# Side-chain swaps in a minibinder for a BclA C-terminal domain-containing protein

The target is a BclA C-terminal domain-containing protein from Bacillota.

Target sequence: MGRLPGPPGPPGPQGPQGPQGPQGPQGPQGICPPCPPGPQGPQGLQGVTGATGTAGAIGATGSPGATGATGSAGANGATGSAGATGAGATGSTGSTGATGPTGTAGGVLSFADFFALMPPDNAATVAPGTDVSFPQDGPTSGTTIFRTSASTFNLSTIGTYQVLFQCSVTEAGQVLLTLNGADVASSVIGRATGTTQMAGMALLQTTVINSIITVRNPAGNSTALTMTPIAGGTRPVSAHLIIIQIA

Starting binder sequence: GYTPAERASLREILADVQKYLAEVQQKRAEEVATADPESEEDRARIRRLTQRISRSKKNIEHVRRQLA

This is the structural model for those sequences.
Amino acid sequence: MGRLPGPPGPPGPQGPQGPQGPQGPQGPQGICPPCPPGPQGPQGLQGVTGATGTAGAIGATGSPGATGATGSAGANGATGSAGATGAGATGSTGSTGATGPTGTAGGVLSFADFFALMPPDNAATVAPGTDVSFPQDGPTSGTTIFRTSASTFNLSTIGTYQVLFQCSVTEAGQVLLTLNGADVASSVIGRATGTTQMAGMALLQTTVINSIITVRNPAGNSTALTMTPIAGGTRPVSAHLIIIQIA
Amino acid sequence: GYTPAERASLREILADVQKYLAEVQQKRAEEVATADPESEEDRARIRRLTQRISRSKKNIEHVRRQLA
């Protein structure tokens, strides 16, 4: 018997306030010719606050659900009132209300968690120039971040992503992130000595939709890497990749 | 809509996710064939594979909607 699904995640944050309403119409022109227009109407009121985001999905077995989606944007504010009829003056059109803000997620826009267990989740070694495999799925939100294979991960929207990665390895060496096949120099991490873990982080800014990231044993390194849990333990996680869209 | 280059990229992504789904489905079938139904470890492995299949199907649906 499998476990029951985890409880639903918390509701998403409240959406932002809606746009200000449009400017009111200009007042009618006065009766006596040539009368100038009446004064412009006042600016429309601020739009209402956006709705609270929906509750997160029910989590995977034994895990909490994802954070709910961003609330919808607030409605446009009301149009300003018409200007007064002039006694020889025509009122001006009220100012257009400001557009309400687009609903935003509370803090992060999307996230995903990927990890590797014991071999054979990775091959016996991860050779230089090849990518680390994270075949297991952890919590995720939305549709922006998803895997395209065991080792490749799609970032659908142009944005800024925080990427955290960890590999438990037996050899001295380095790993880094690639973005669309190119090494991300600022993401390189390494170790010079025996069996331990490497943990790194980077912010990535994507410039094209559907960018692909990987964690790579870079070409030119001398050592293939063995992904294994920290020695002496029975817990099987050997590598982790967490991707969070922050903008 | 998307540019022709962006649509070509989406078709490649779709093909990649479809290939991945087939690989995970095959792996699940192999695990089921050899699983001990009383082993929690075996059941957990199968549950994780089932979750991976479900997510890959959702990802395929998402990409197909973008292509439609």

All structures and binding outcomes described here are predicted by computer, and none is measured in a lab.

1. R55Y, in the binder's second helix, is predicted to destabilize the complex. The arginine lies against target D137 and T140 and hydrogen bonds to the backbone of G138, all on one strand. With tyrosine, the binder has no reliable placement, which suggests that a rigid ring is a poor substitute for the long, charged side chain.

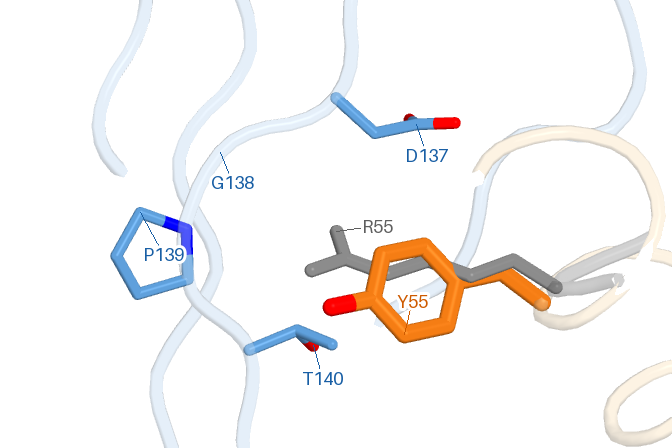
R55Y beside target D137, G138 and T140, with the old side chain in gray, the new one in orange and target residues in blue. Each close-up shows one of several predicted models, with close polar atoms joined by dashes; some don't hold up in repeat predictions, and the text doesn't count them.

2. Q51R, one turn earlier on that helix, leaves predicted binding about the same. The glutamine only grazes target D137, and arginine finds no lasting contact despite its complementary charge. Binder H62 gains a hydrogen bond to the backbone of target T143, but the starting sequence remains the best design so far.

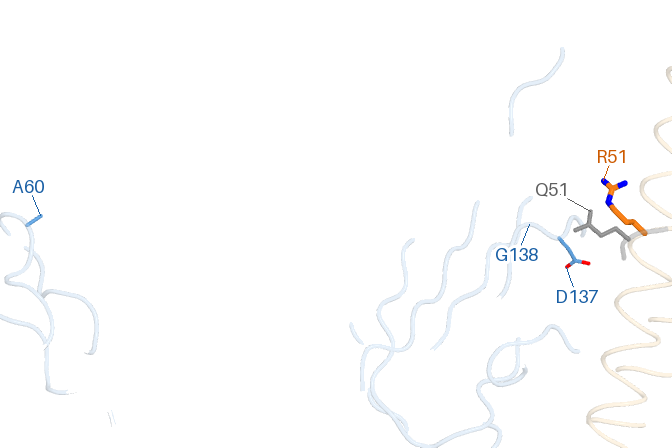
Q51R with target A60, D137 and G138.

3. E6I, in the first helix, is predicted to be harmless, though it brings no gain and is not kept. Both side chains rest against I209 in a target loop, so this contact does not seem to need a charge.

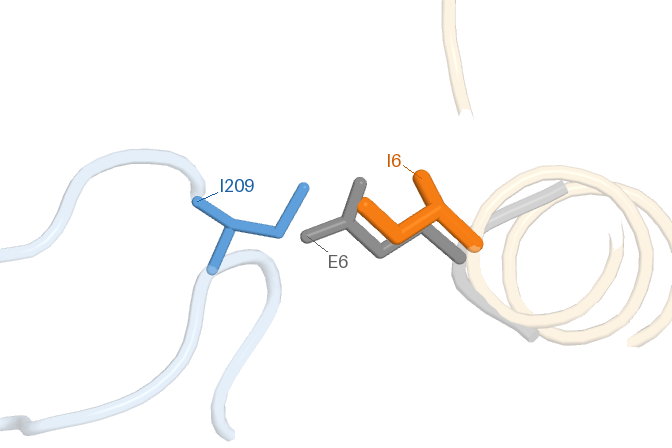
E6I next to target I209.

4. Y20R, further along the first helix, makes a far poorer predicted binder. The tyrosine sits against target R147, S149 and A150 and hydrogen bonds to the backbone of P135. The arginine variant cannot be placed with confidence. Losing the ring and bringing a positive charge near target R147 could both contribute.

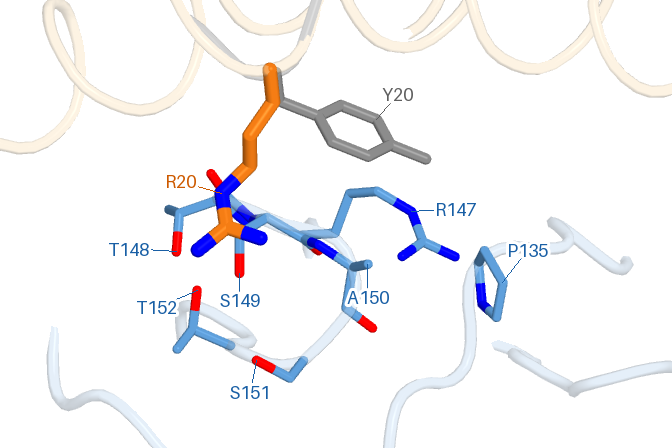
Y20R laid onto the earlier design's pose, near target P135, R147, S149 and A150.

5. R48L, in the second helix, has little effect on predicted binding and is set aside. Arginine's contact with target L117 gives way to a light brush against L117 and Q136, and binder H62 again bonds to the backbone of target T143. Close packing at position 48 appears dispensable.

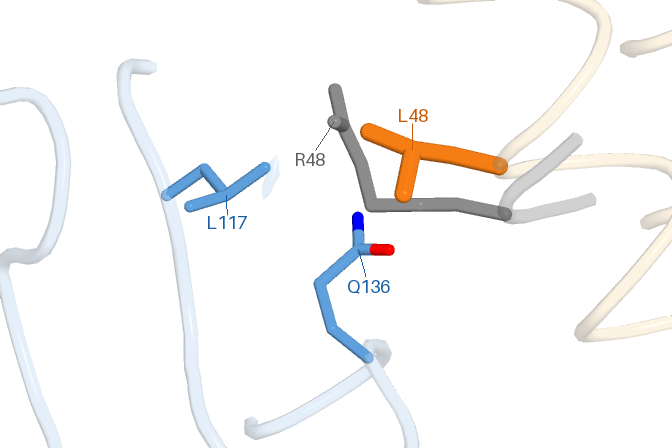
R48L with target L117 and Q136.

6. Q51H is predicted to stabilize the complex and is carried forward. Where glutamine hardly reaches target D137, the histidine ring settles against it and hydrogen bonds to its backbone. The bond from binder H62 to target T143 also appears, but since it brings no clear benefit in variants 2 and 5, the new hold on D137 is the likelier explanation.

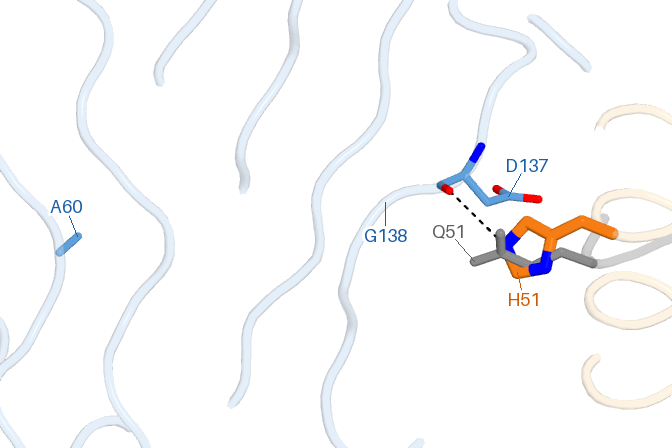
Q51H with target A60, D137 and G138.

7. K27E, in the first helix, is predicted to be helpful, and it joins H51 in the best design so far. Neither lysine nor glutamate keeps a contact with the target, so the contacts do not explain the gain. Reversing the charge might act through longer-range electrostatics or on the binder's own fold.

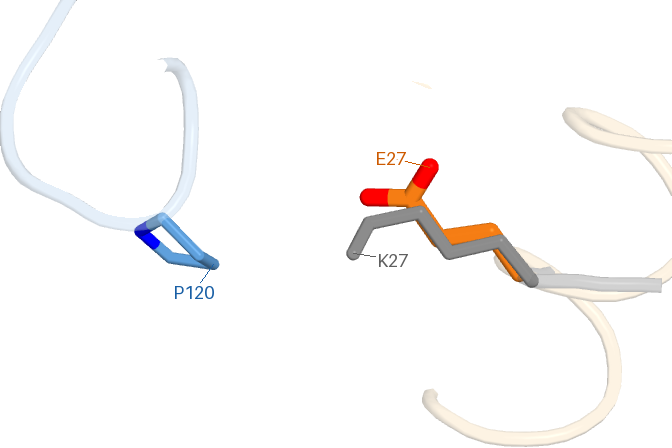
K27E shown with target P120.

8. R55T is predicted to be very harmful. Threonine touches target D137 and hydrogen bonds to it, but gives up arginine's contacts with G138 and T140. Binder H51 also lets go of D137, and binder Y20 loses its bond to target P135. A short, branched side chain seems unable to span this stretch of strand.

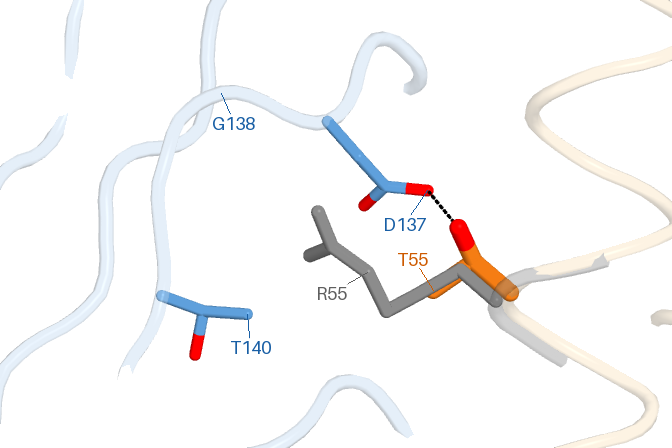
R55T beside target D137, G138 and T140.

9. R55K yields a poorer predicted binder. Lysine preserves the positive charge and the contact with target D137, yet loses T140 and the backbone bond to G138, while binder H51 again leaves D137. Charge alone appears insufficient, and arginine's longer reach and broad hydrogen-bonding tip probably matter. R55 stays.

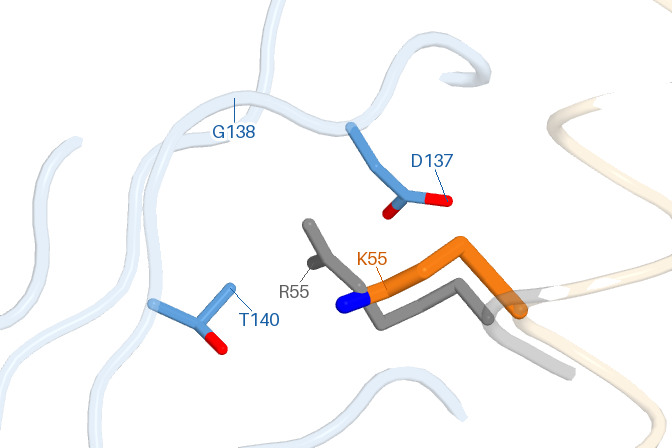
R55K beside target D137, G138 and T140.

10. With H62F, near the end of the second helix, predicted stability is essentially unchanged. Phenylalanine keeps the contacts with target T143 and F146 and adds T144, but cannot make histidine's hydrogen bond to the T143 backbone. The extra packing may offset that loss, or the bond may count for little. Histidine is retained.

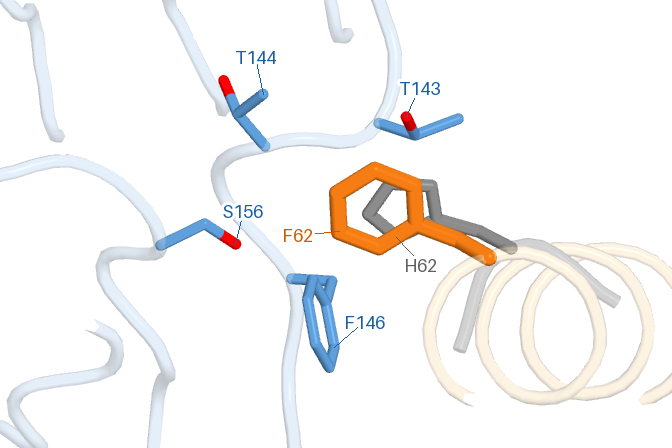
H62F among target T143, T144, F146 and S156.

11. I13Y, in the first helix, is predicted to destabilize the complex severely. Isoleucine nestles against target F146 and N210, offering a compact hydrophobic surface to these strand residues. No dependable arrangement emerges for the tyrosine variant, perhaps because its long ring fits the space badly.

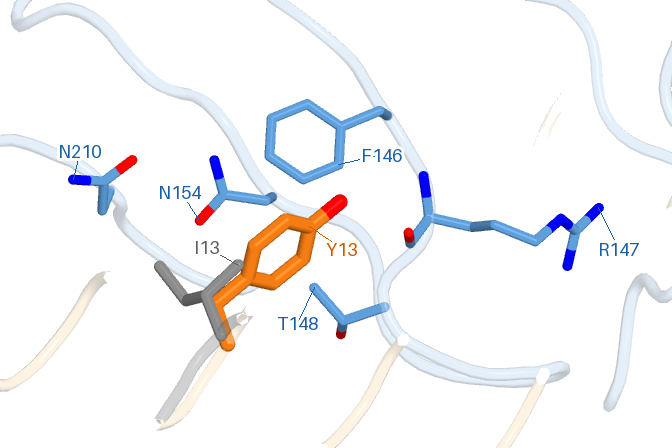
I13Y laid onto the earlier design's pose, near target F146, T148, N154 and N210.

12. L10W, a turn earlier, gives a far better predicted binder and becomes the best design so far. Leucine only skims target N210, whereas tryptophan's broad ring covers S156, I209 and N210, plausibly filling unused space. Along the same helix, binder S9 gains a hydrogen bond to target N210, binder I13 reaches target N154, and binder V17 meets target F146. Binder Y20 loses its bond to the target P135 backbone, so that bond is apparently not essential.

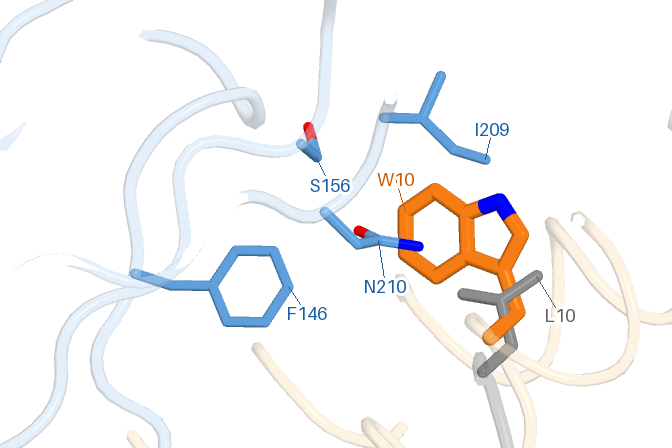
L10W with target F146, S156, I209 and N210.

13. N59F, in the second helix, is predicted to be highly harmful. The small, polar asparagine lies against target F146, and replacing it leaves the binder's position uncertain. Two aromatic rings can pair well, but binder I13, V17, H62 and V63 already surround F146, and there may be no room for another ring.

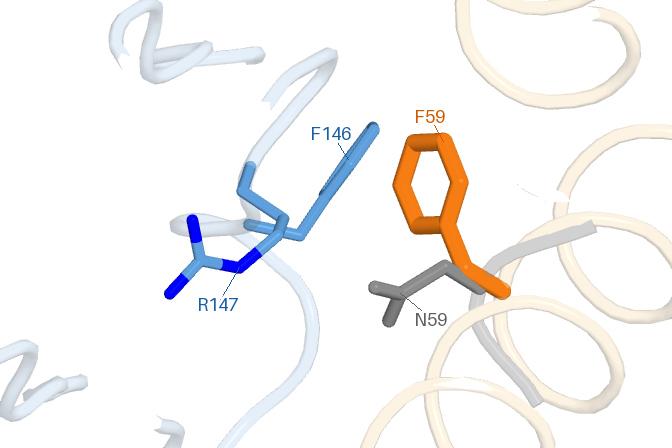
N59F laid onto the earlier design's pose, next to target F146 and R147.

14. K58E, at the neighboring position, is predicted to be neutral and is not kept. Neither side chain makes a lasting contact with the target. The same swap is favored at position 27, so simply making the binder more negative does not seem to be enough.

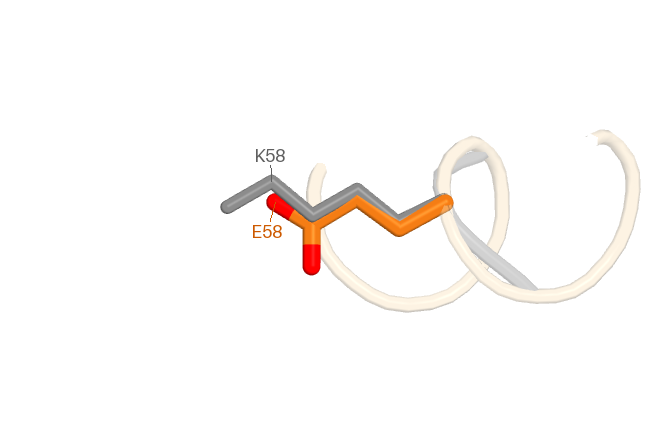
K58E, with no target residue close enough to be drawn.

15. R52Y, also in the second helix, is predicted to destabilize the complex greatly. Both residues touch target P135 and Q136, but tyrosine trades the hydrogen bond to the P135 backbone for one to Q136. Binder R48 loses target L117, and binder H51 loses its hold on target D137. These disruptions seem to outweigh a new salt bridge between binder R55 and D137.

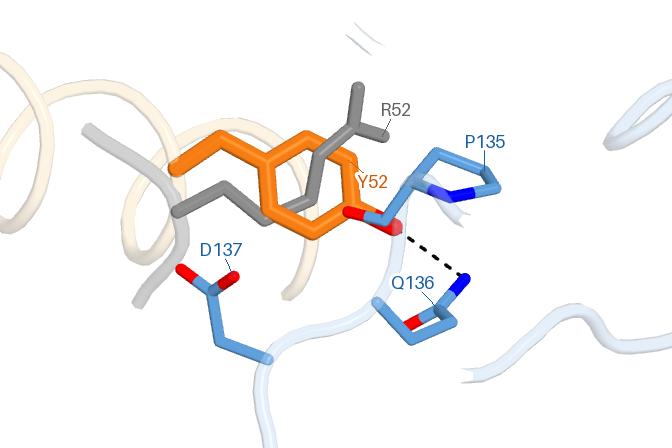
R52Y beside target P135, Q136 and D137.

16. I13Y, this time with W10 present, makes a poorer predicted binder. Tyrosine keeps isoleucine's contacts with target T148 and N154 but drops F146 and N210. Binder D16, V17 and R52 lose target T148, F146 and Q136, respectively, although binder N59 gains a bond to the target R147 backbone. With or without W10, the site appears to suit the smaller isoleucine.

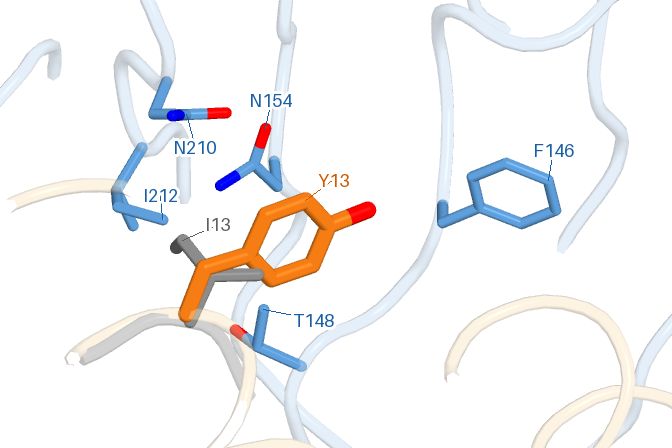
I13Y among target F146, T148, N154, N210 and I212.

17. R52H is predicted to be harmful. Histidine preserves the bond to the target P135 backbone, shifts its packing from P135 and Q136 to Q136 and D137, and hydrogen bonds to D137. Meanwhile, binder H51 loses its bond to that residue's backbone, and binder R55 loses target T140. As with tyrosine, new contacts here seem to come at the neighbors' expense.

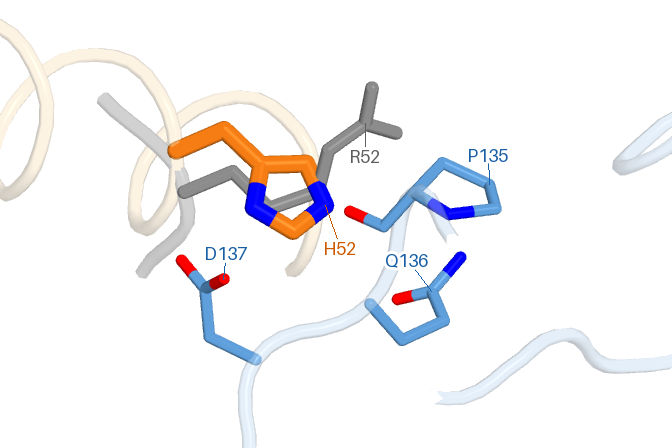
R52H beside target P135, Q136 and D137.

18. E6H is predicted to destabilize the complex and is not kept. Like glutamate, histidine touches target I209, but binder Y2 and W10 both lose that residue while binder S9 gains it. The ring may displace useful neighbors. Isoleucine is tolerated here in variant 3, though that design lacks W10.

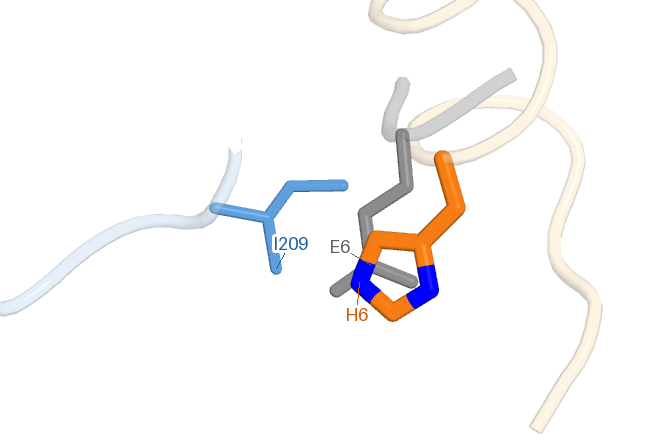
E6H next to target I209.

The best design overall is variant 12, which combines L10W, K27E and Q51H. It is a far better predicted binder than the start, and its interface is modelled with confidence.

Final binder sequence: GYTPAERASWREILADVQKYLAEVQQERAEEVATADPESEEDRARIRRLTHRISRSKKNIEHVRRQLA

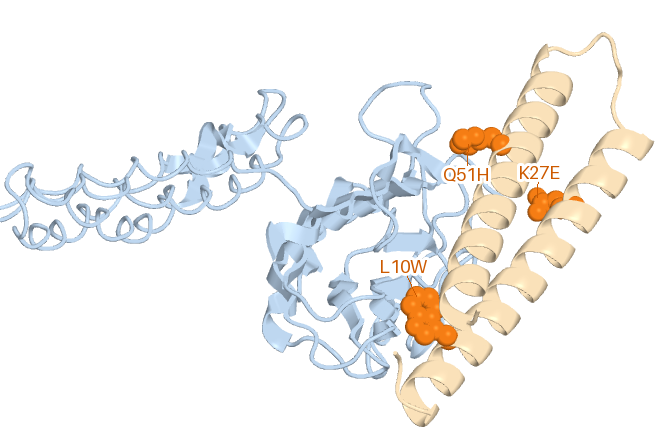
The final complex, with the target in pale blue, the binder in pale orange and the side chains that differ from the start as orange spheres.

On the binder's first helix, the predictions favor hydrophobic side chains sized to their sites. That means a broad tryptophan at position 10 against target S156, I209 and N210, a compact isoleucine at 13 against target F146 and its neighbors, and a tyrosine at 20 against target R147, S149 and A150. Glutamate is preferred to lysine at 27, for reasons the contacts do not show.

On the second helix, they favor polar side chains that reach the target's backbone: histidine at 51 for D137, arginine at 52 for P135 and arginine at 55 for G138. Beside target F146, the small asparagine at 59 is much preferred to phenylalanine. Binder positions 48, 58 and 62 each tolerate the one swap tried.

The predictions argue against aromatic rings at binder positions 13 and 59, arginine at 20, histidine at 6 alongside W10, and replacing R52 or R55, even with lysine in the case of R55. They also discourage swaps that gain a contact while pulling W10 or H51 away from the target.